Designing an antibody against the knotted domain of ketol-acid reductoisomerase

The surface covered by this antibody was largely helical, with acidic side chains around small hydrophobic patches. It belongs to the C-terminal knotted domain of ketol-acid reductoisomerase (NADP(+)) from Natronomonas pharaonis. All structures and binding effects described here were computed, and none was measured.

Target sequence: TFREETETDLFGEQAVLCGGVTSLVKTGYETLVDAGYSPEMAYFECLNELKLIVDLMYEGGNSEMWDSVSDTAEYGGLTRGDRIVDDHAREKMEEVLEEVQNGTFAREWISENQAGRPSYKQLRAAEKNHDIEAVGEDLRALFAWG

Starting antibody Fv: VH: QVQLQESGPGLVKPSETLSLTCTVSGFDVNTKQSHWVRQAPGKGLEWLGVIAKFGNTEYNTPFTSRLTISVDTSKNQFSLKLSSVTAADTAVYYCARSEYTQIVHWGQGTLVTVSS VL: EIVLTQSPDFQSVTPKEKVTITCRASQSVLSFLHWYQQKPDQSPKLLIKHAKYLESGIPSRFSGSGSGTDFTLTINSLEAEDAATYYCQQTLSWPYTFGQGTKLEIK

Computed backbone of the complex, before any changes:
Amino acid sequence: TFREETETDLFGEQAVLCGGVTSLVKTGYETLVDAGYSPEMAYFECLNELKLIVDLMYEGGNSEMWDSVSDTAEYGGLTRGDRIVDDHAREKMEEVLEEVQNGTFAREWISENQAGRPSYKQLRAAEKNHDIEAVGEDLRALFAWG
Amino acid sequence: QVQLQESGPGLVKPSETLSLTCTVSGFDVNTKQSHWVRQAPGKGLEWLGVIAKFGNTEYNTPFTSRLTISVDTSKNQFSLKLSSVTAADTAVYYCARSEYTQIVHWGQGTLVTVSS
Amino acid sequence: EIVLTQSPDFQSVTPKEKVTITCRASQSVLSFLHWYQQKPDQSPKLLIKHAKYLESGIPSRFSGSGSGTDFTLTINSLEAEDAATYYCQQTLSWPYTFGQGTKLEIK
Repeated sequence: TFREETETDLFGEQAVLCGGVTSLVKTGYETLVDAGYSPEMAYFECLNELKLIVDLMYEGGNSEMWDSVSDTAEYGGLTRGDRIVDDHAREKMEEVLEEVQNGTFAREWISENQAGRPSYKQLRAAEKNHDIEAVGEDLRALFAWG
Repeated sequence: QVQLQESGPGLVKPSETLSLTCTVSGFDVNTKQSHWVRQAPGKGLEWLGVIAKFGNTEYNTPFTSRLTISVDTSKNQFSLKLSSVTAADTAVYYCARSEYTQIVHWGQGTLVTVSS
Repeated sequence: EIVLTQSPDFQSVTPKEKVTITCRASQSVLSFLHWYQQKPDQSPKLLIKHAKYLESGIPSRFSGSGSGTDFTLTINSLEAEDAATYYCQQTLSWPYTFGQGTKLEIK
């Protein structure tokens, strides 16, 4: 139905796709840089290599992806994934879905637009100024020919 | 609001160990990179070293044998020890904190004089 | 170790003029080059991060450009309060290094 498509689309983009994946990538990048690792390696490991993983999942599902990575990556992924996305994350995803379903998100967005989008502009500016953006710009320029 | 404050003796005798402590407020010390930078009178800034999250350290090359940076999470502090000091180590010492790799928050600095 | 060389070491300038300071790295630092301002008897203050991005609260008369090995800090329409020493710093690789500094004085 139209309602079903609309609500699942909003939830997916907020919790998993646009919002979820960018937050996960940034958190991984920050964890490595804060620990003293090079930003180049943090970018490659947390964002650049993500495309390979997603392509494998798209082509043959999670099974194909697990079959295609090293045993070390498989064991680590299978034992650490639920530690990162745990019951707390489930609770937050449920809250996000509820806000989509009950109109809370829509009312917030309408109010934001009526106010001239001050929070939206601040969040976009912060996103643009995240360190990973400068690193990515440099590295994407290096690979522009390949 | 993040604030950093250096403390320690302002006078140290040659061949002894210079010891400074930086007290951090507003955030936990162990969440970002914590740096020591010094500035000899009339000279430029010199990066000494860092202690990163989980205790990893990096030291500027001339100091690798004499410099130790450590953290005390229970007091929200990080520290510098520089052994076998000479007059060349007389400087204003700054503690500082990164947001990513760039240093954003600086202490006020403390002058340490190495003199007999 | 990556050496940063600033030019000039010293410059005496008139208010409202445009001032340009350069920083040259001994090898590429990509855009991991930051600019700091230090006024007399004060701690350094971050002005520009990653070559060209203005830190929050810094006046728009400051701007930065460059990547790789050649970087420029520009002060458009200098004000008296801009009298300070300016440092570039690279953070691409350990050890982090600073340029030797550029001192600006007001005529």

Numbering runs sequentially along each chain, without an antibody scheme. Binder residues are marked VH or VL, and unmarked residues belong to the target.

In the starting model, VH Lys32 formed a salt bridge with Asp34, while VH Ala52, VH Lys53 and VH Phe54 gathered around Ala35. On a second stretch of the target, VL His50 hydrogen-bonded to Asp131, VL Lys52 and VL Tyr53 engaged Glu137, and VL Ser31 held Asp138.

In silico, the first candidate, VH A52R, sharply lowered affinity for the target. VH Ala52 in CDR-H2 had rested against Ala35, and with arginine there the complex could not be modelled reliably. Such a long, charged side chain probably lacked room. The starting design remained the best design so far.

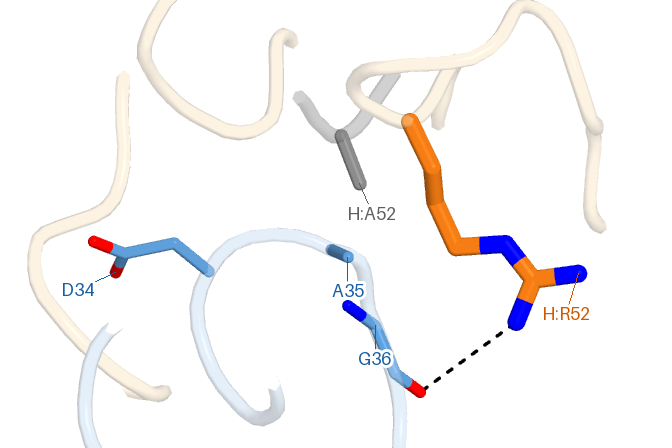
VH A52R is shown near target Asp34, Ala35 and Gly36, with the old side chain gray, the new one orange and target residues blue. These views use one predicted model apiece and draw its polar contacts as dashes; the text counts only contacts that most of the models share.

Relative to the best design so far, VH Q102R + VL S31F was predicted to strongly disfavor complex formation. VH Gln102 in CDR-H3 had only grazed Asp131, whereas VL Ser31 in CDR-L1 had bonded to Asp138 through both backbone and side chain. Phenylalanine lacks serine's hydroxyl, but no dependable structure emerged, and either mutation could have been responsible.

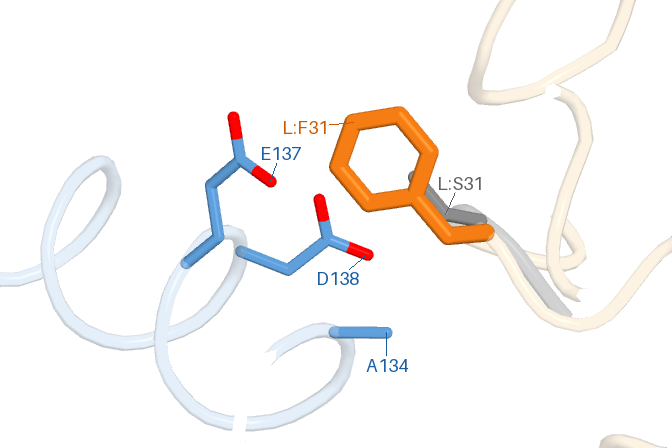
VL S31F is shown with target Ala134, Glu137 and Asp138.

Next to the best design so far, the VH Q33V + VL S31K candidate was expected to bind far worse. Its placement on the target was uncertain. Valine could not reproduce the hydrogen bond from VH Gln33 in CDR-H1 to the Val33 backbone, and lysine, although complementary in charge to Asp138, may have been too long to replace serine.

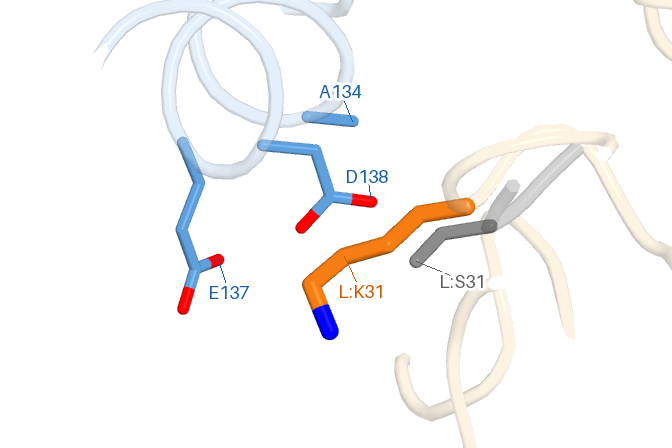
VL S31K is shown with target Ala134, Glu137 and Asp138.

The computed effect of VH Y100L on binding was about neutral. In CDR-H3, tyrosine had lain against His130 and Asp131, while leucine met Glu30, Val33 and Asp131. VH Thr101 and VH Gln102 gained hydrogen bonds to Asp131, but VH Thr101 left Pro39 and VL Tyr53 lost its bond to Glu137. Gains and losses apparently balanced, and the candidate was not kept.

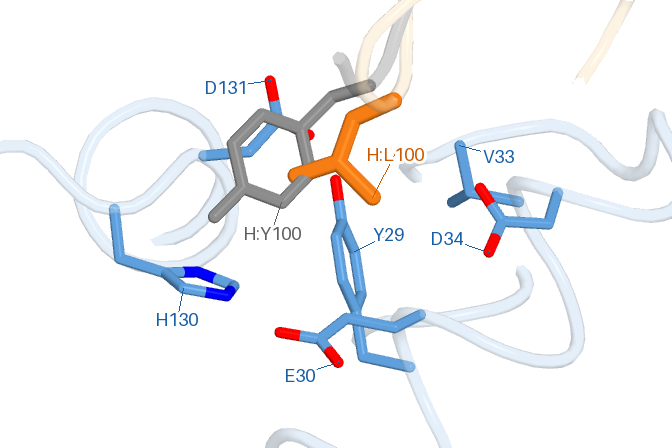
VH Y100L is shown with target Glu30, Val33, His130 and Asp131.

Following VH Y100N + VL H50N, the binder was predicted to hold the target much less tightly. No trustworthy arrangement was found. Both replaced rings had touched Asp131, and VL His50 in CDR-L2 had also hydrogen-bonded to it and covered Ala134. Two smaller polar side chains may have left this patch poorly filled.

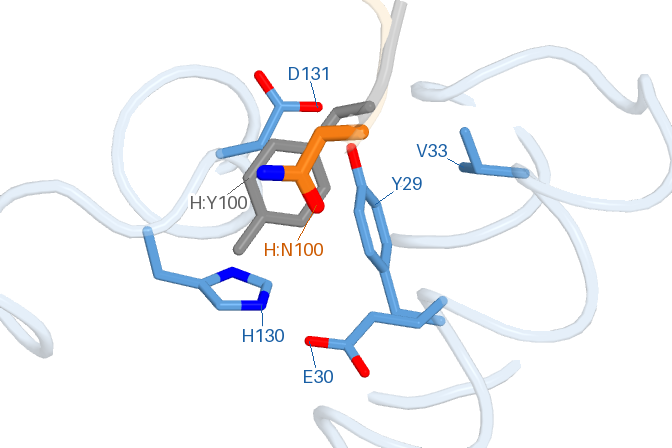
VH Y100N is shown with target Glu30, Val33, His130 and Asp131.

In silico, VH Y100P greatly reduced affinity. The tyrosine's contacts with His130 and Asp131 gave way to no well-defined binding mode. Since leucine had been tolerated, the likely difficulty was proline's restricted backbone and missing amide hydrogen, which can reshape a loop.

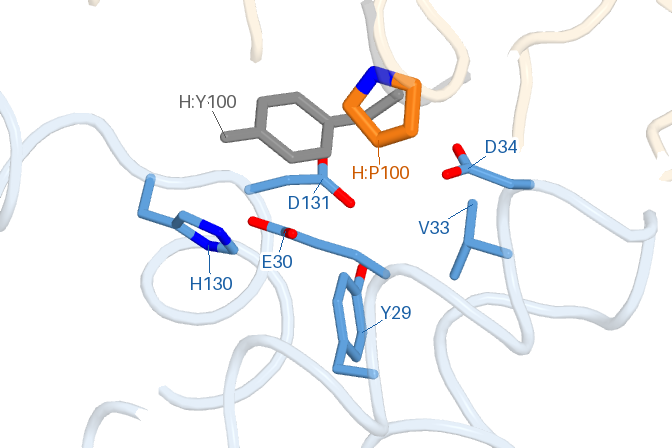
VH Y100P is shown with target Glu30, Val33, His130 and Asp131.

Compared with the best design so far, VH Q102K + VL S31M seemed in the calculations to heavily disfavor complex formation. The model was too uncertain to show what replaced the contacts with Asp131 and Asp138. Loss of the VL Ser31 hydroxyl was again a plausible cause, though the accompanying mutation prevented firm attribution.

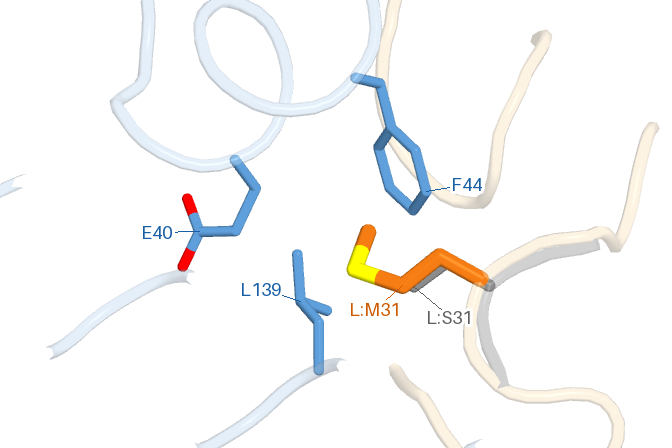
VL S31M is shown near target Glu40, Phe44 and Leu139, with the old binder laid onto the new pose.

The VH K53M + VH Y100L candidate was modelled to bind about as well as the best design so far. Methionine preserved the lysine's backbone hydrogen bond with Asp34 and its packing against Asp34 and Ala35, and also reached Thr31. Leucine again turned toward Glu30 and Val33, VH Gln102 bonded to Asp131, and VH Thr101 left Pro39. Backbone bonds can survive a side-chain swap, which may explain the tolerance for methionine. The starting design stayed in place.

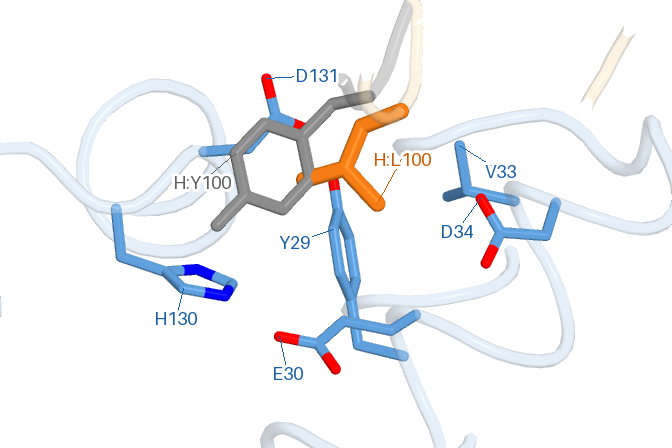
VH Y100L is shown among target Tyr29, Glu30, Val33 and Asp131.

The predicted effect of VH K32R + VH Y100L on binding was detrimental. Arginine kept the salt bridge to Asp34, and leucine touched Glu30, His130 and Asp131. Because VH Y100L alone had been neutral, arginine was the likelier cause, although the contacts did not reveal why.

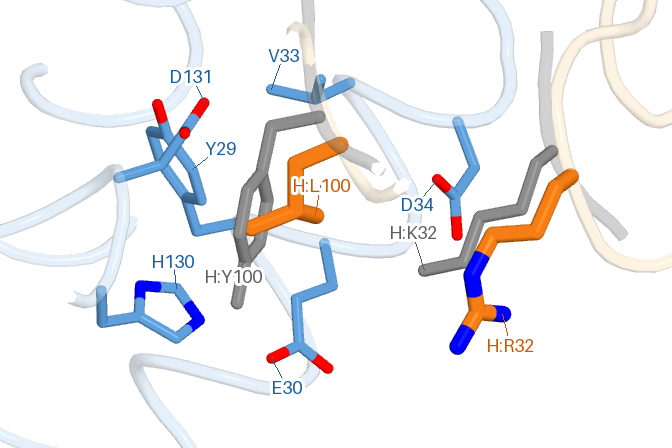
VH K32R + VH Y100L is shown with target Glu30, Asp34, His130 and Asp131.

After VH F54Y, the binder was expected to attach far less tightly. VH Phe54 in CDR-H2 had leaned on Ala35, and the tyrosine version could not be placed with confidence. The only addition was a hydroxyl, which may have been crowded or buried without a partner.

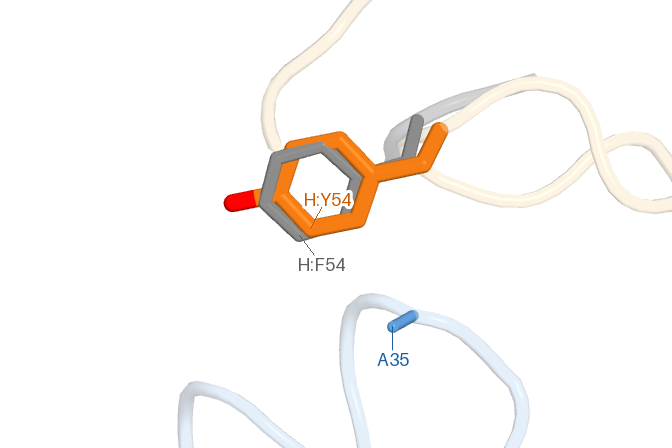
VH F54Y is shown beside target Ala35.

In silico, VH Y100L + VL F32H raised affinity. VL Phe32 in CDR-L1 had contacted Pro39 and Val135, whereas histidine kept Pro39 and both packed against and hydrogen-bonded to Glu40. Leucine lay against Tyr29, Glu30, Val33 and Asp131. Among other shifts, VL Lys49 gained a bond to the Asn129 backbone and VL Trp94 lost its bond to Gly36. Given leucine's neutrality alone, the gain probably came from histidine, a ring that can also satisfy a carboxylate. This candidate became the best design so far.

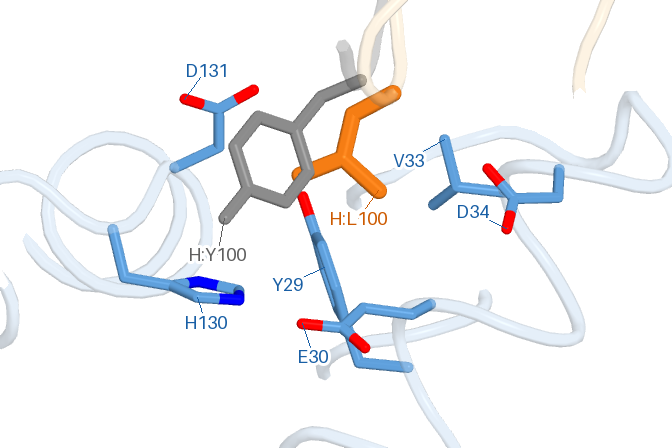
VH Y100L is shown with target Tyr29, Glu30, Val33 and Asp131.

Relative to that design, VH Q33K + VH K53M left predicted complex formation essentially unaffected. The new lysine preserved glutamine's bond to the Val33 backbone and its contact with Asp34, suggesting that another long donor could serve there. Methionine traded the Asp34 contacts, including the backbone bond, for packing against Thr31 and Ala35. The pair was not adopted.

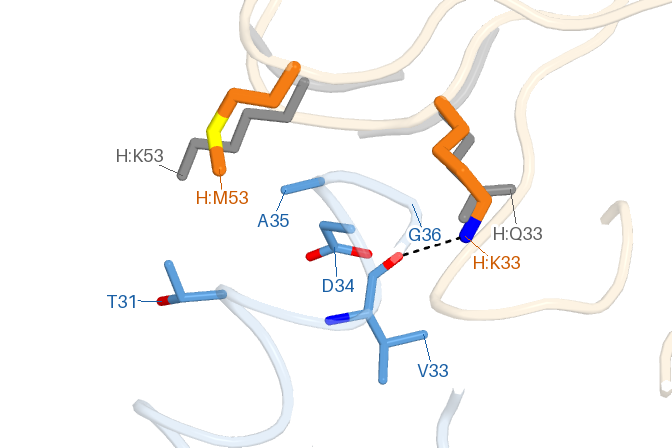
VH Q33K + VH K53M is shown with target Thr31, Val33, Asp34 and Ala35.

Next to the best design so far, the VH T31K + VH K53M candidate was predicted to bind slightly better. Methionine kept the Asp34 contacts and added Thr31 and Ala35. VH Lys31 in CDR-H1, like the threonine before it, only brushed Asp34, though its charge may have suited the acidic surface. Neither mutation could be credited alone, and both were carried forward.

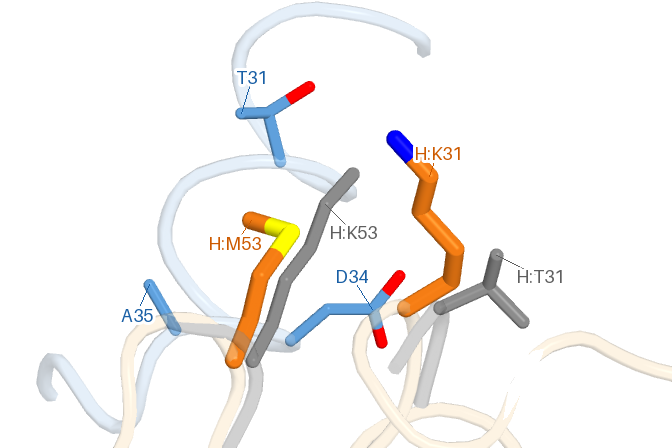
VH T31K + VH K53M is shown with target Thr31, Asp34 and Ala35.

The modelled effect of VH L100Y on binding was slightly favorable. The restored tyrosine exchanged Glu30 and Val33 for His130 while keeping Asp131, and VH Thr101 regained Pro39. VL Lys49 lost its bond to Asn129 and a salt bridge with Asp131, so better packing may have narrowly outweighed the polar losses. The reversion was kept.

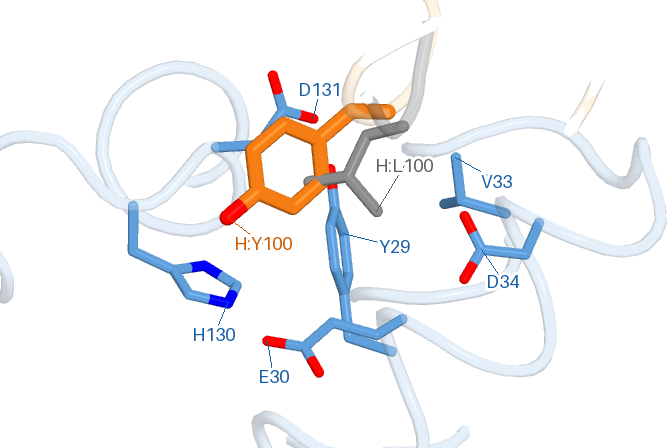
VH L100Y is shown with target Glu30, Val33, His130 and Asp131.

Following VH Y100L + VL Y96E, the binder was predicted to bind less tightly than the best design so far. Leucine moved from His130 back to Glu30 and Val33, and VL Lys49 recovered its polar contacts. VL position 96 in CDR-L3 made no lasting target contact with either side chain. Leucine probably explained a little of the loss, and glutamate may have added repulsion from the acidic target, though the contacts did not settle this. The candidate was set aside.

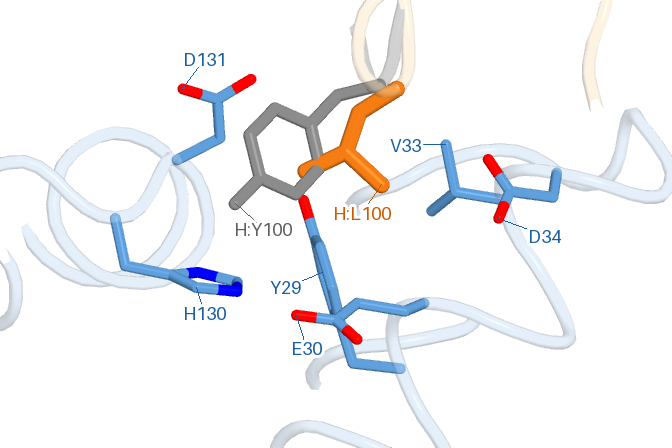
VH Y100L is shown near target Glu30, Val33, His130 and Asp131.

The best design overall carried VH T31K + VH K53M + VL F32H. It was predicted to bind far better than the start, with moderate confidence in its modelled interface.

Final sequence: VH: QVQLQESGPGLVKPSETLSLTCTVSGFDVNKKQSHWVRQAPGKGLEWLGVIAMFGNTEYNTPFTSRLTISVDTSKNQFSLKLSSVTAADTAVYYCARSEYTQIVHWGQGTLVTVSS VL: EIVLTQSPDFQSVTPKEKVTITCRASQSVLSHLHWYQQKPDQSPKLLIKHAKYLESGIPSRFSGSGSGTDFTLTINSLEAEDAATYYCQQTLSWPYTFGQGTKLEIK

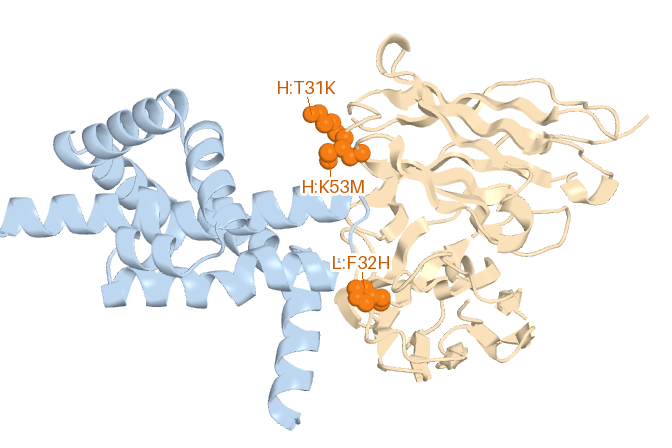
The whole final complex is shown with the target pale blue, the binder pale orange and side chains that differ from the start as orange spheres.

Taken together, the predictions favored hydrogen-bond donors and positive charges facing the target's carboxylates: VH Lys32 at Asp34, VL His50 and VH Gln102 at Asp131, VL Lys52 and VL Tyr53 at Glu137, and VL Ser31 at Asp138. The clearest gain pointed to a polar ring, VL His32, beside Pro39 and Glu40. Around Ala35 they favored small VH Ala52 and nonpolar VH Phe54, with a slight benefit from VH Met53 and VH Lys31 together. A long donor suited VH position 33, and tyrosine narrowly led leucine at VH position 100. They argued against arginine at VH 52, tyrosine at VH 54 and proline at VH 100. Less certainly, since the evidence came from paired mutations, they also discouraged arginine at VH 32, glutamate at VL 96, and replacing VL Ser31 or VL His50.